Interviewer: The starting design is an 89-residue minibinder against MobC, a plasmid mobilization relaxosome protein from Helicobacter.

Target: MMKWVKRKLCYLSLDEYAKLKQSAQQNFRGSVAKELKFHALNFIYKVKIPDTQETQSLNETRAELHKIGSNINQIAKAYNTQLKPNVDDKLLTTLHNLREKIDELSLAISTLLSNKRRLV

Starting design: MDERDERQFEAFRRYLAEVGRRAARSRAPGAPAVLRLAERYSRRQREIRRAYREAGSSRESLELYFDLLRSQVDFLIEKIRIDQAAARQ

Modelled complex:
């Protein structure tokens, strides 16, 4: 199967080109072609491909979630070993629910970040 | 009062302050909303931290520390929603 097929021309107004160029400088080092491909692929695949600023924000959020998850694991371990014997089933359930929420969000972030590979 | 818990309270305070500072300087469409969110969660973090320091039992301290952890996760969820909504504009 062909990996890529065609080169197409399109014409933009000066204003349209200026806006695309400005956006591309933030994300694609000024490449208008990559900016157009980014938007076209988002439309075709109906997936969100993060831009550079979104990618940085998602990575920072994932790092914070990993820190929170590590803290939860330490607390759960301490309570299972009876280092803090004042924990009951309600508190353990709260820890497990919070951990599950963190894992779901971290997976969602990883999925969004993996969509960036479509721009290669 | 656990010194490790205080370090976690301080880490979240610093993180919220950093996010707020970056949002205040940003021209991104969602930056004003992120700034307001960071300010709201900074107030919430201060309230939880104060209650943690005044807690009368180990059980109460632990529940307040869970409130901190929950607040951290809720902040991150809301921030992602703002960032993604702004990216569609």
């Amino acid at each position: 199967m062909m990996k890529w097929v065609k080169r197409k021309l399109c014409y933009l107004s000066l204003d349209e080109y200026a806006k695309l160029k400005q956006s591309a400088q933030q994300n694609f080092r000024g490449s208008v072609a990559k900016e157009l491909k980014f938007h076209a692929l988002n439309f075709i695949y109906k997936v969100k491909i993060p831009d550079t600023q979104e990618t940085q924000s998602l990575n920072e959020t994932r790092a914070e979630l990993h820190k929170i998850g590590s803290n939860i694991n330490q607390i759960a371990k301490a309570y299972n070993t009876q280092l803090k014997p004042n924990v009951d089933d309600k508190l353990l359930t709260t820890l497990h629910n919070l951990r599950e929420k963190i894992d779901e969000l971290s997976l969602a972030i990883s999925t969004l970040l993996s969509n960036k590979r479509r721009l290669v | 009062m656990d010194e490790r818990d205080e370090r976690q309270f301080e880490a979240f305070r610093r993180y919220l302050a950093e996010v707020g500072r970056r949002a205040a300087r940003s021209r991104a469409p969602g930056a004003p909303a992120v700034l307001r969110l960071a300010e709201r969660y900074s107030r919430r973090q201060r309230e939880i931290r104060r209650a943690y320091r005044e807690a009368g039992s180990s059980r109460e301290s632990l529940e307040l520390y869970f409130d901190l952890l929950r607040s951290q996760v809720d902040f991150l969820i809301e921030k992602i929603r703002i960032d993604q909504a702004a990216a569609r504009q």

How does it sit?

Designer: All structures and outcomes here are computed, with no experiment behind them. The binder's third helix lays Leu62, Phe66, Leu69, Val73, Leu76, Ile77 and Ile80 along a helical, largely hydrophobic face that includes the target's Ile68, Ile75, Leu91, Leu98 and Leu105. Its first helix adds contacts with the target's polar Glu60, Glu64 and Asn71. This design is our reference until a variant improves on it.

Interviewer: In the binder's first helix, Arg22 forms a salt bridge with target Glu60. What does Arg22 to Tyr do?

Designer: Predicted affinity is far lower, and the variant cannot be placed reliably on the target. Tyrosine has no positive charge to offer the glutamate, so the salt bridge may be an important anchor.

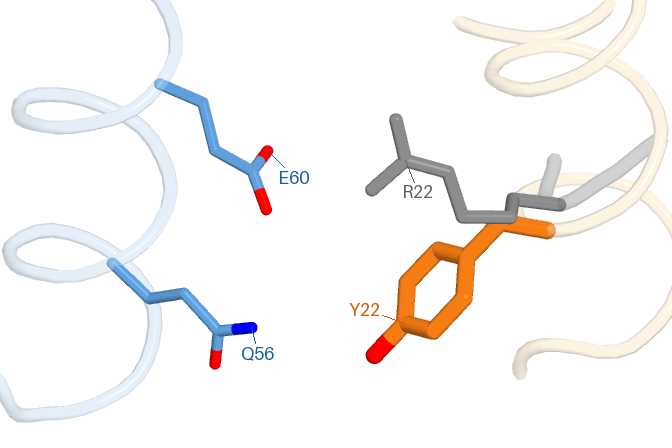
Arg22 to Tyr beside target Gln56 and Glu60, with the old side chain gray, the new one orange and target residues blue. Throughout, dashed lines are the polar contacts of just the one model drawn; the discussion ignores those that don't recur across predictions.

Interviewer: Leu62, in the third helix, rests against target Tyr79 and Leu91. How about Leu62 to Ile?

Designer: The calculation strongly disfavors it, and no dependable binding arrangement emerges. Isoleucine is just as hydrophobic but branches closer to the backbone, which suggests a problem of shape.

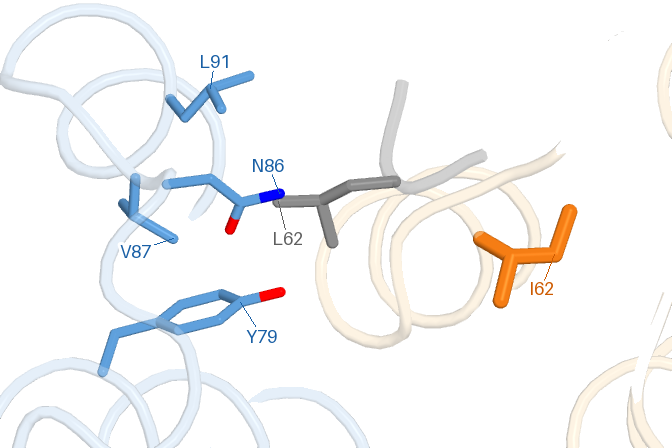
Leu62 to Ile, laid onto the earlier design's pose, near target Tyr79 and Leu91.

Interviewer: And Leu62 to Met, against those same neighbors?

Designer: Predicted affinity is about the same. Methionine keeps the contact with target Leu91, though not Tyr79. Its flexible, unbranched chain probably adapts where isoleucine cannot. The reference keeps leucine.

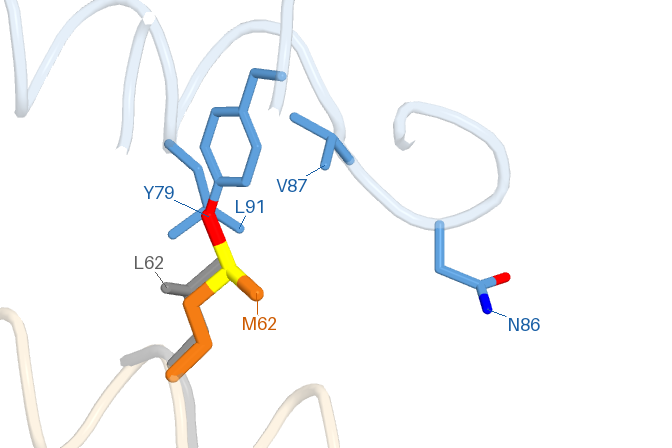
Leu62 to Met near target Tyr79 and Leu91.

Interviewer: One turn earlier, binder Arg59 pairs with target Asp88 and leans on target Leu91. What happens with Arg59 to Asp?

Designer: It is expected to be a far weaker binder, and its placement becomes uncertain. Aspartate puts a negative charge near an acidic target loop and lacks arginine's long stem, so both repulsion and lost packing could contribute.

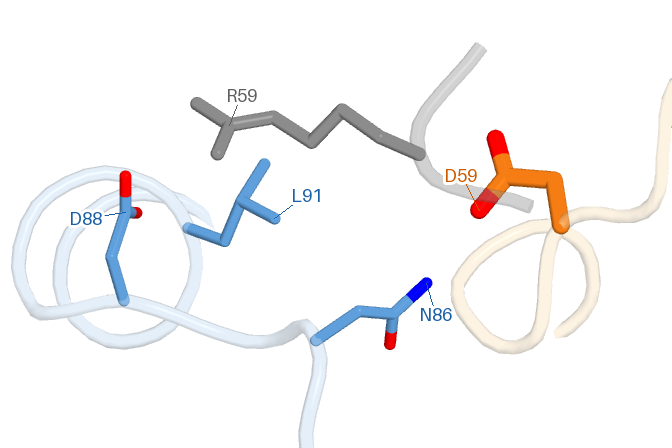
Arg59 to Asp, laid onto the earlier design's pose, near target Asp88 and Leu91.

Interviewer: Further along that helix, Ile77 touches target Leu105. What about Ile77 to Val?

Designer: The calculation has no real preference. Valine still reaches target Leu105, so the extra carbon seems dispensable. Isoleucine stays.

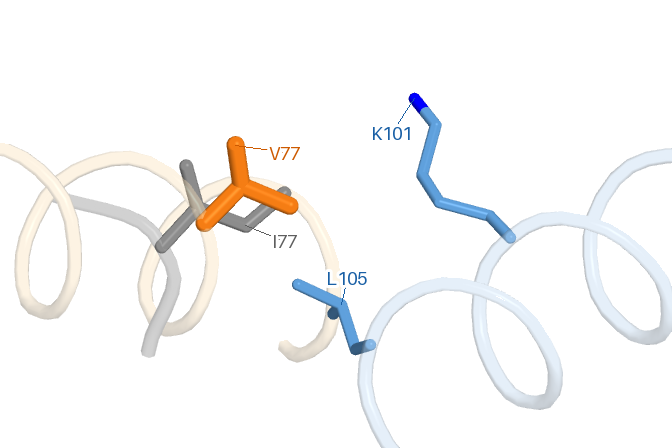
Ile77 to Val beside target Lys101 and Leu105.

Interviewer: Ala28 sits in a binder loop and makes no lasting target contact. How does Ala28 to Arg fare?

Designer: Predicted affinity is higher, and this variant becomes the reference. Arginine forms salt bridges with target Asp51 and Glu54, lies against that glutamate, and hydrogen-bonds to target Gln53. Its length and charge appear to recruit an acidic patch beyond alanine's reach.

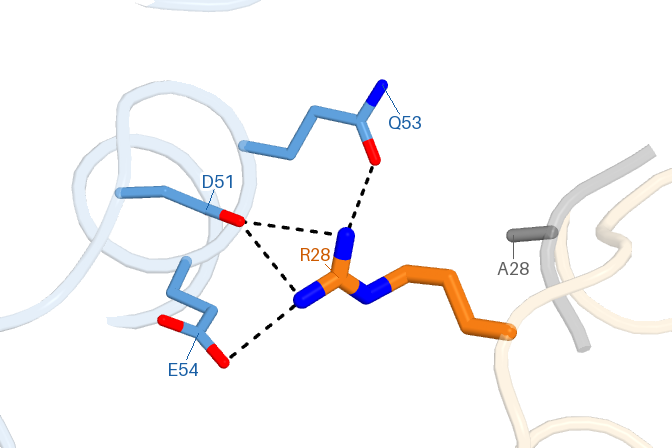
Ala28 to Arg with target Asp51, Gln53 and Glu54.

Interviewer: Gln89, at the binder's tail, has no steady partner on the target. What does Gln89 to Ile change?

Designer: Predicted affinity hardly moves, so glutamine remains. Isoleucine finds no partner either. Elsewhere, binder Ile77 gains contact with target Lys101 while binder Val73 loses target Leu98, shifts with no obvious link to the tail.

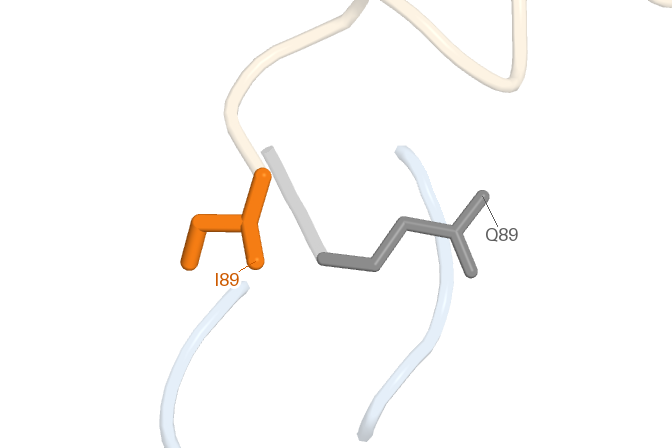
Gln89 to Ile, with the old binder laid onto the new pose and no target residue close enough to draw.

Interviewer: Midway along the third helix, Gln72 lies against target Ile68. And if we take Gln72 to Met?

Designer: That is disfavored by the calculation. Methionine still meets target Ile68, but binder Leu76 loses contact with target Glu64. A greasier side chain might seem a natural match for isoleucine, yet here it may disturb the neighboring packing.

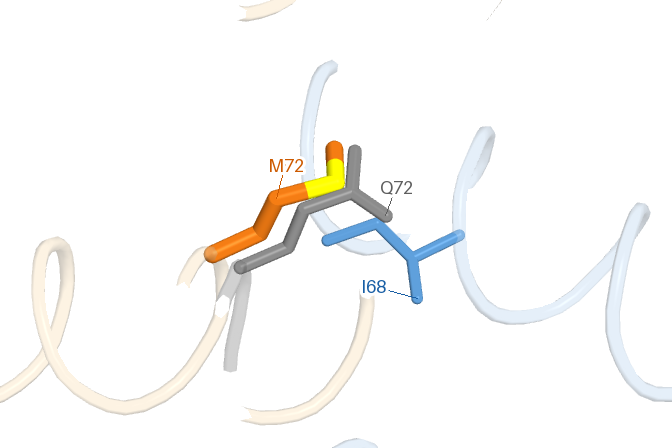
Gln72 to Met beside target Ile68.

Interviewer: In the reference, first-helix Arg4 hydrogen-bonds to target Gln74. What follows from Arg4 to Thr?

Designer: It is expected to bind about equally well. Threonine makes no persistent target contact, which suggests the hydrogen bond contributes little. Arginine is retained.

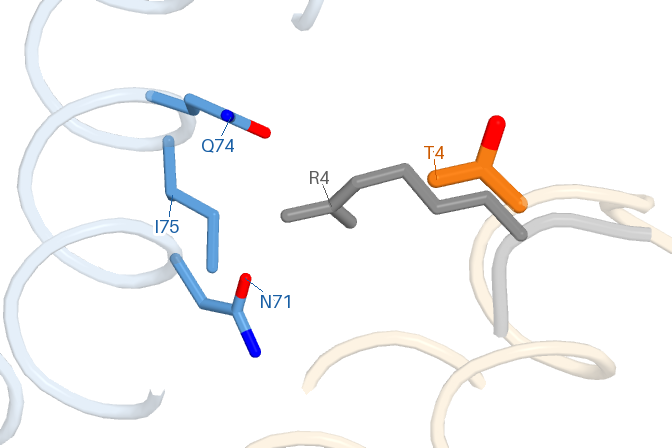
Arg4 to Thr near target Asn71, Gln74 and Ile75.

Interviewer: Consider Arg70 to Gln together with Gln72 to Pro. These third-helix residues touch target Leu98 and Ile68, respectively.

Designer: Predicted affinity is much lower. Both new residues keep those partners, but binder Leu76 loses target Glu64 and binder Ile80 loses target Thr61. Proline lacks the backbone hydrogen that a helix needs, making it the likelier culprit, though the paired substitutions cannot be separated.

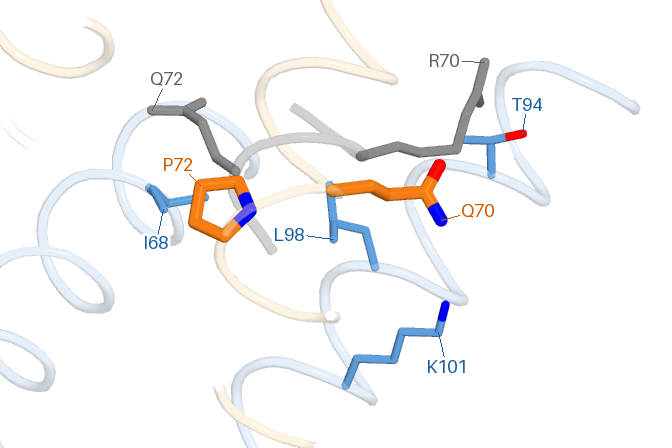
Arg70 to Gln and Gln72 to Pro with target Ile68, Thr94, Leu98 and Lys101.

Interviewer: Tyr15, in the first helix, rests on target Glu64. How does Tyr15 to Phe compare?

Designer: It is neither favored nor disfavored by the calculation. The ring still rests on that glutamate, so the hydroxyl appears unnecessary. The reference is unchanged.

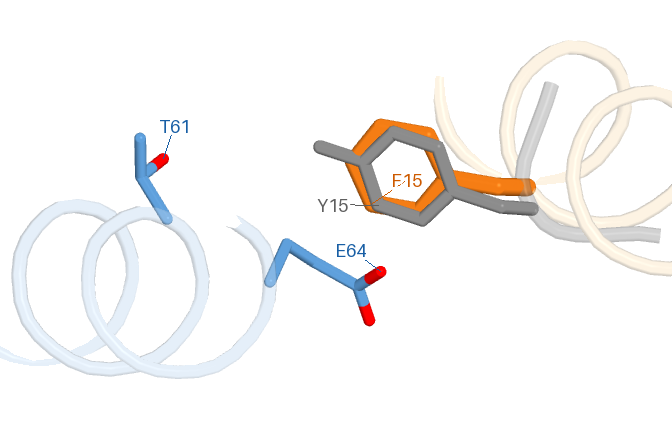
Tyr15 to Phe beside target Thr61 and Glu64.

Interviewer: Third-helix Phe66 nestles among target Ile75, Leu91, Thr94 and Leu95. What comes of Phe66 to Ala?

Designer: This variant is expected to be a stronger binder and becomes the reference, with Arg28 carried along. Alanine only grazes the hydrophobic patch. However, binder Arg59 and Leu62 now reach target Leu83, and binder Leu69 reaches target Ile68, although Arg59 gives up its salt bridge to target Asp88. Perhaps the bulky ring keeps the rest of the helix from settling against the target.

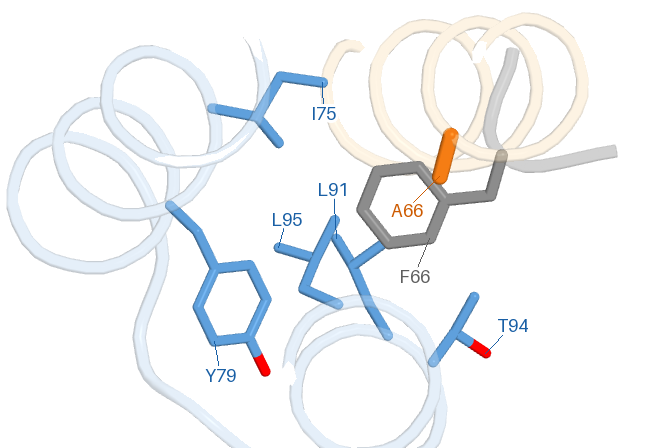
Phe66 to Ala among target Ile75, Tyr79, Leu91, Thr94 and Leu95.

Interviewer: Returning to the binder's ring against target Glu64, what about Tyr15 to Arg?

Designer: Predicted affinity is essentially unchanged, so tyrosine stays. Arginine preserves the packing and adds salt bridges to target Glu60 and Glu64. The cost of shedding water and ordering a flexible chain may cancel their benefit.

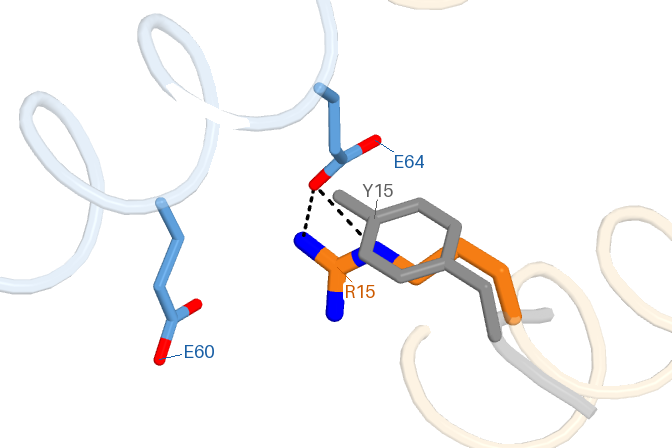
Tyr15 to Arg with target Glu60 and Glu64.

Interviewer: In the binder's loop, Arg28 now pairs with target Asp51, and both touches and hydrogen-bonds to target Gln53. What does Arg28 to Thr do?

Designer: The calculation disfavors it. Threonine has no stable hold on the target, presumably because it is short and uncharged. That agrees with the comparison between alanine and arginine here.

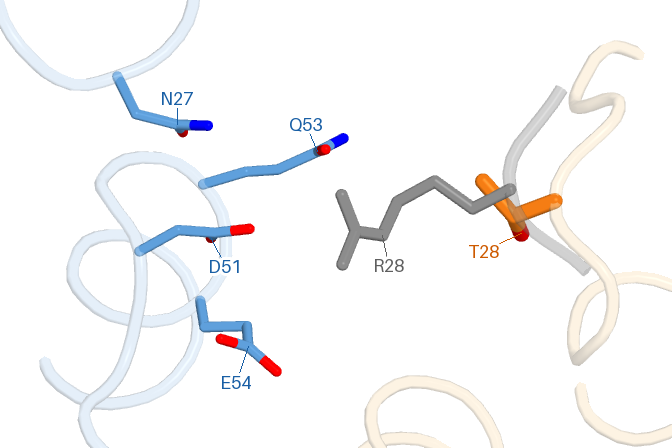
Arg28 to Thr near target Asp51, Gln53 and Glu54.

Interviewer: In the third helix, Leu62 now contacts target Ala78, Tyr79 and Leu83, while Gln72 meets target Ile68. What of Leu62 to Pro with Gln72 to Tyr?

Designer: A far weaker binder is expected. Proline merely brushes target Leu91, while tyrosine lies against target Glu64 and Ile68. Binder Tyr15, Arg59 and Leu69 lose their packing with target Glu64, Leu83 and Asn71, respectively. Proline plausibly distorts the helix while removing leucine's contacts, but tyrosine could share the blame.

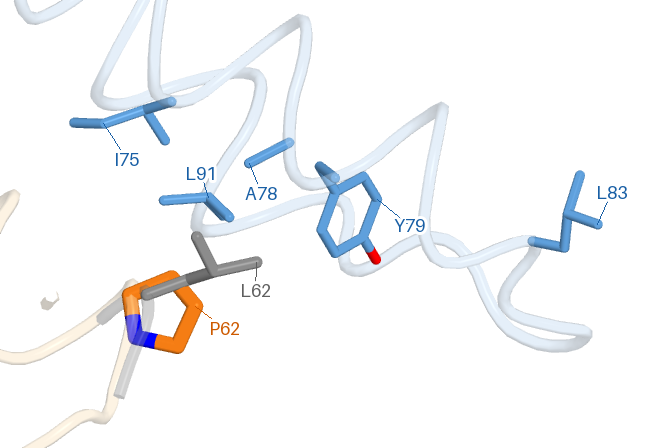
Leu62 to Pro among target Ile75, Ala78, Tyr79, Leu83 and Leu91.

Interviewer: Asp74, also in the third helix, makes a salt bridge with target Lys101. How does Asp74 to Arg turn out?

Designer: Predicted affinity stays roughly level, and aspartate is kept. Arginine finds no regular partner, and binder Arg4 loses its hydrogen bond to target Gln74. The salt bridge seems to matter little, perhaps because a side chain here can turn toward water.

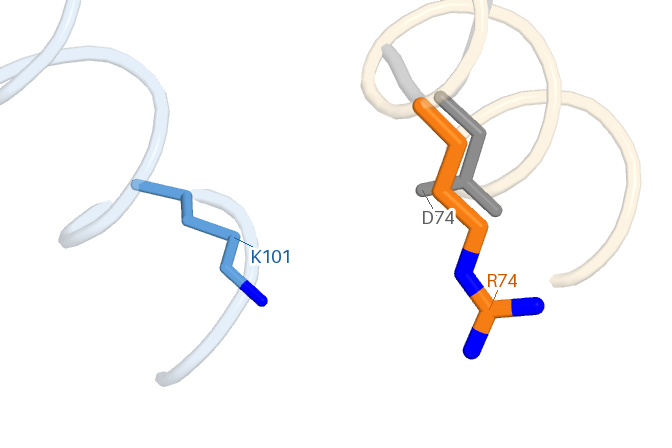
Asp74 to Arg beside target Lys101.

Interviewer: On the same helix, Leu76 fits against target Thr61, Glu64 and Leu65. And Leu76 to Phe?

Designer: The calculation rates them about equally, so leucine remains. The ring keeps those contacts and adds target Ile68, while binder Leu62 loses target Leu83. The gain and loss may offset each other.

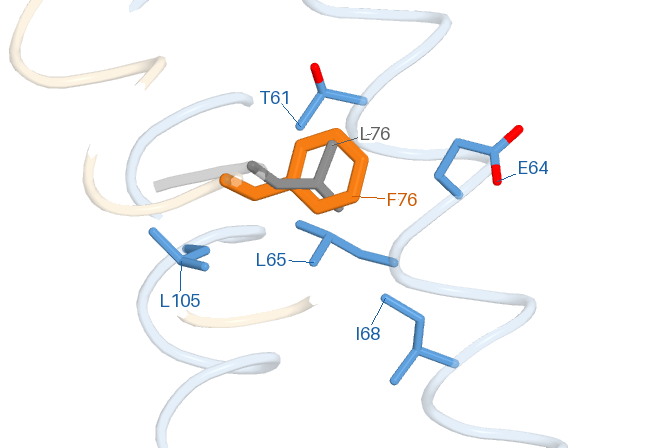
Leu76 to Phe among target Thr61, Glu64, Leu65, Ile68 and Leu105.

Interviewer: Early in the third helix, Ser58 just skims target Leu83, and further along Arg70 leans on target Leu98. What about Ser58 to Leu with Arg70 to Ala?

Designer: The pair is favored by the calculation and becomes the reference. Leucine settles against target Gln82 and Leu83, and alanine still touches target Leu98. Binder Arg59 gains a hydrogen bond to the backbone of target Lys84, and binder Leu62 gains target Ile75 and Leu91, while binder Leu69 loses target Ile75. Better coverage of the target loop or less bulk along the helix could explain it, but neither substitution is seen alone.

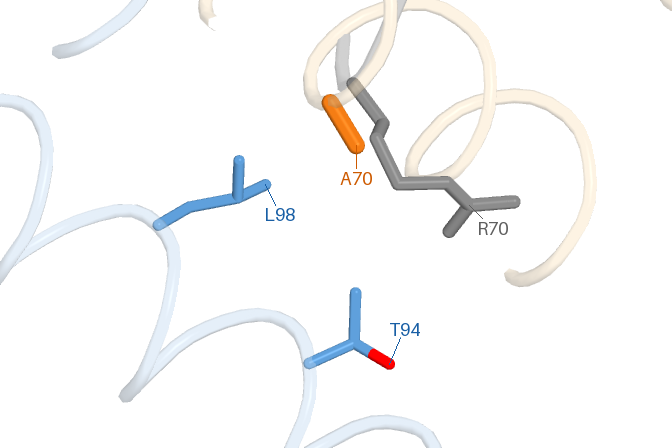
Arg70 to Ala near target Thr94 and Leu98.

Interviewer: Which design comes out best overall?

Designer: That latest reference, which combines Ala28 to Arg, Ser58 to Leu, Phe66 to Ala and Arg70 to Ala. Its predicted affinity is far higher than the starting design's, and its interface is modelled with confidence.

Final design: MDERDERQFEAFRRYLAEVGRRAARSRRPGAPAVLRLAERYSRRQREIRRAYREAGSLRESLELYADLLASQVDFLIEKIRIDQAAARQ

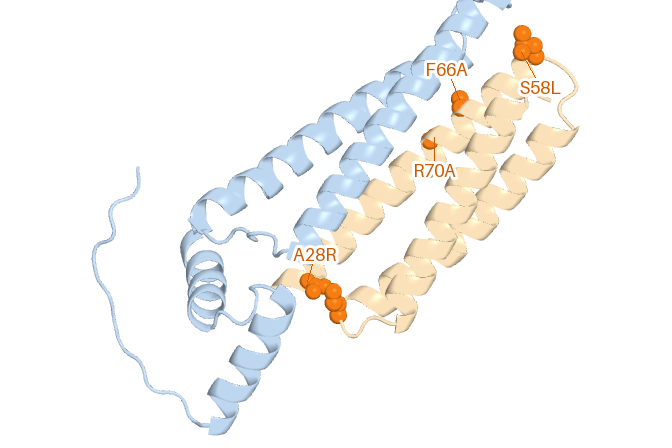
The whole final complex, with the target pale blue, the binder pale orange and side chains that differ from the start as orange spheres.

Interviewer: So what does this target want from a binder?

Designer: The predictions favor an unbroken helix laying binder Leu62, Leu69, Val73, Leu76, Ile77 and Ile80 along the target's hydrophobic face. Fit seems to count more than bulk. Binder position 62 takes leucine or methionine, 66 does better with alanine than phenylalanine, and 72 prefers glutamine to methionine. Leucine at 58 and alanine at 70 are favored together.

Around that core, they favor arginines at binder positions 22, 28 and 59, which in the final design meet target Glu60, the Asp51 and Glu54 patch, and Asp89, respectively. Binder positions 4, 15, 74, 76, 77 and 89 tolerate the substitutions discussed, so an extra contact does not guarantee higher predicted affinity. The calculations argue against giving up those anchoring arginines, putting an acid at 59 or isoleucine at 62, and probably against proline within the binding helix.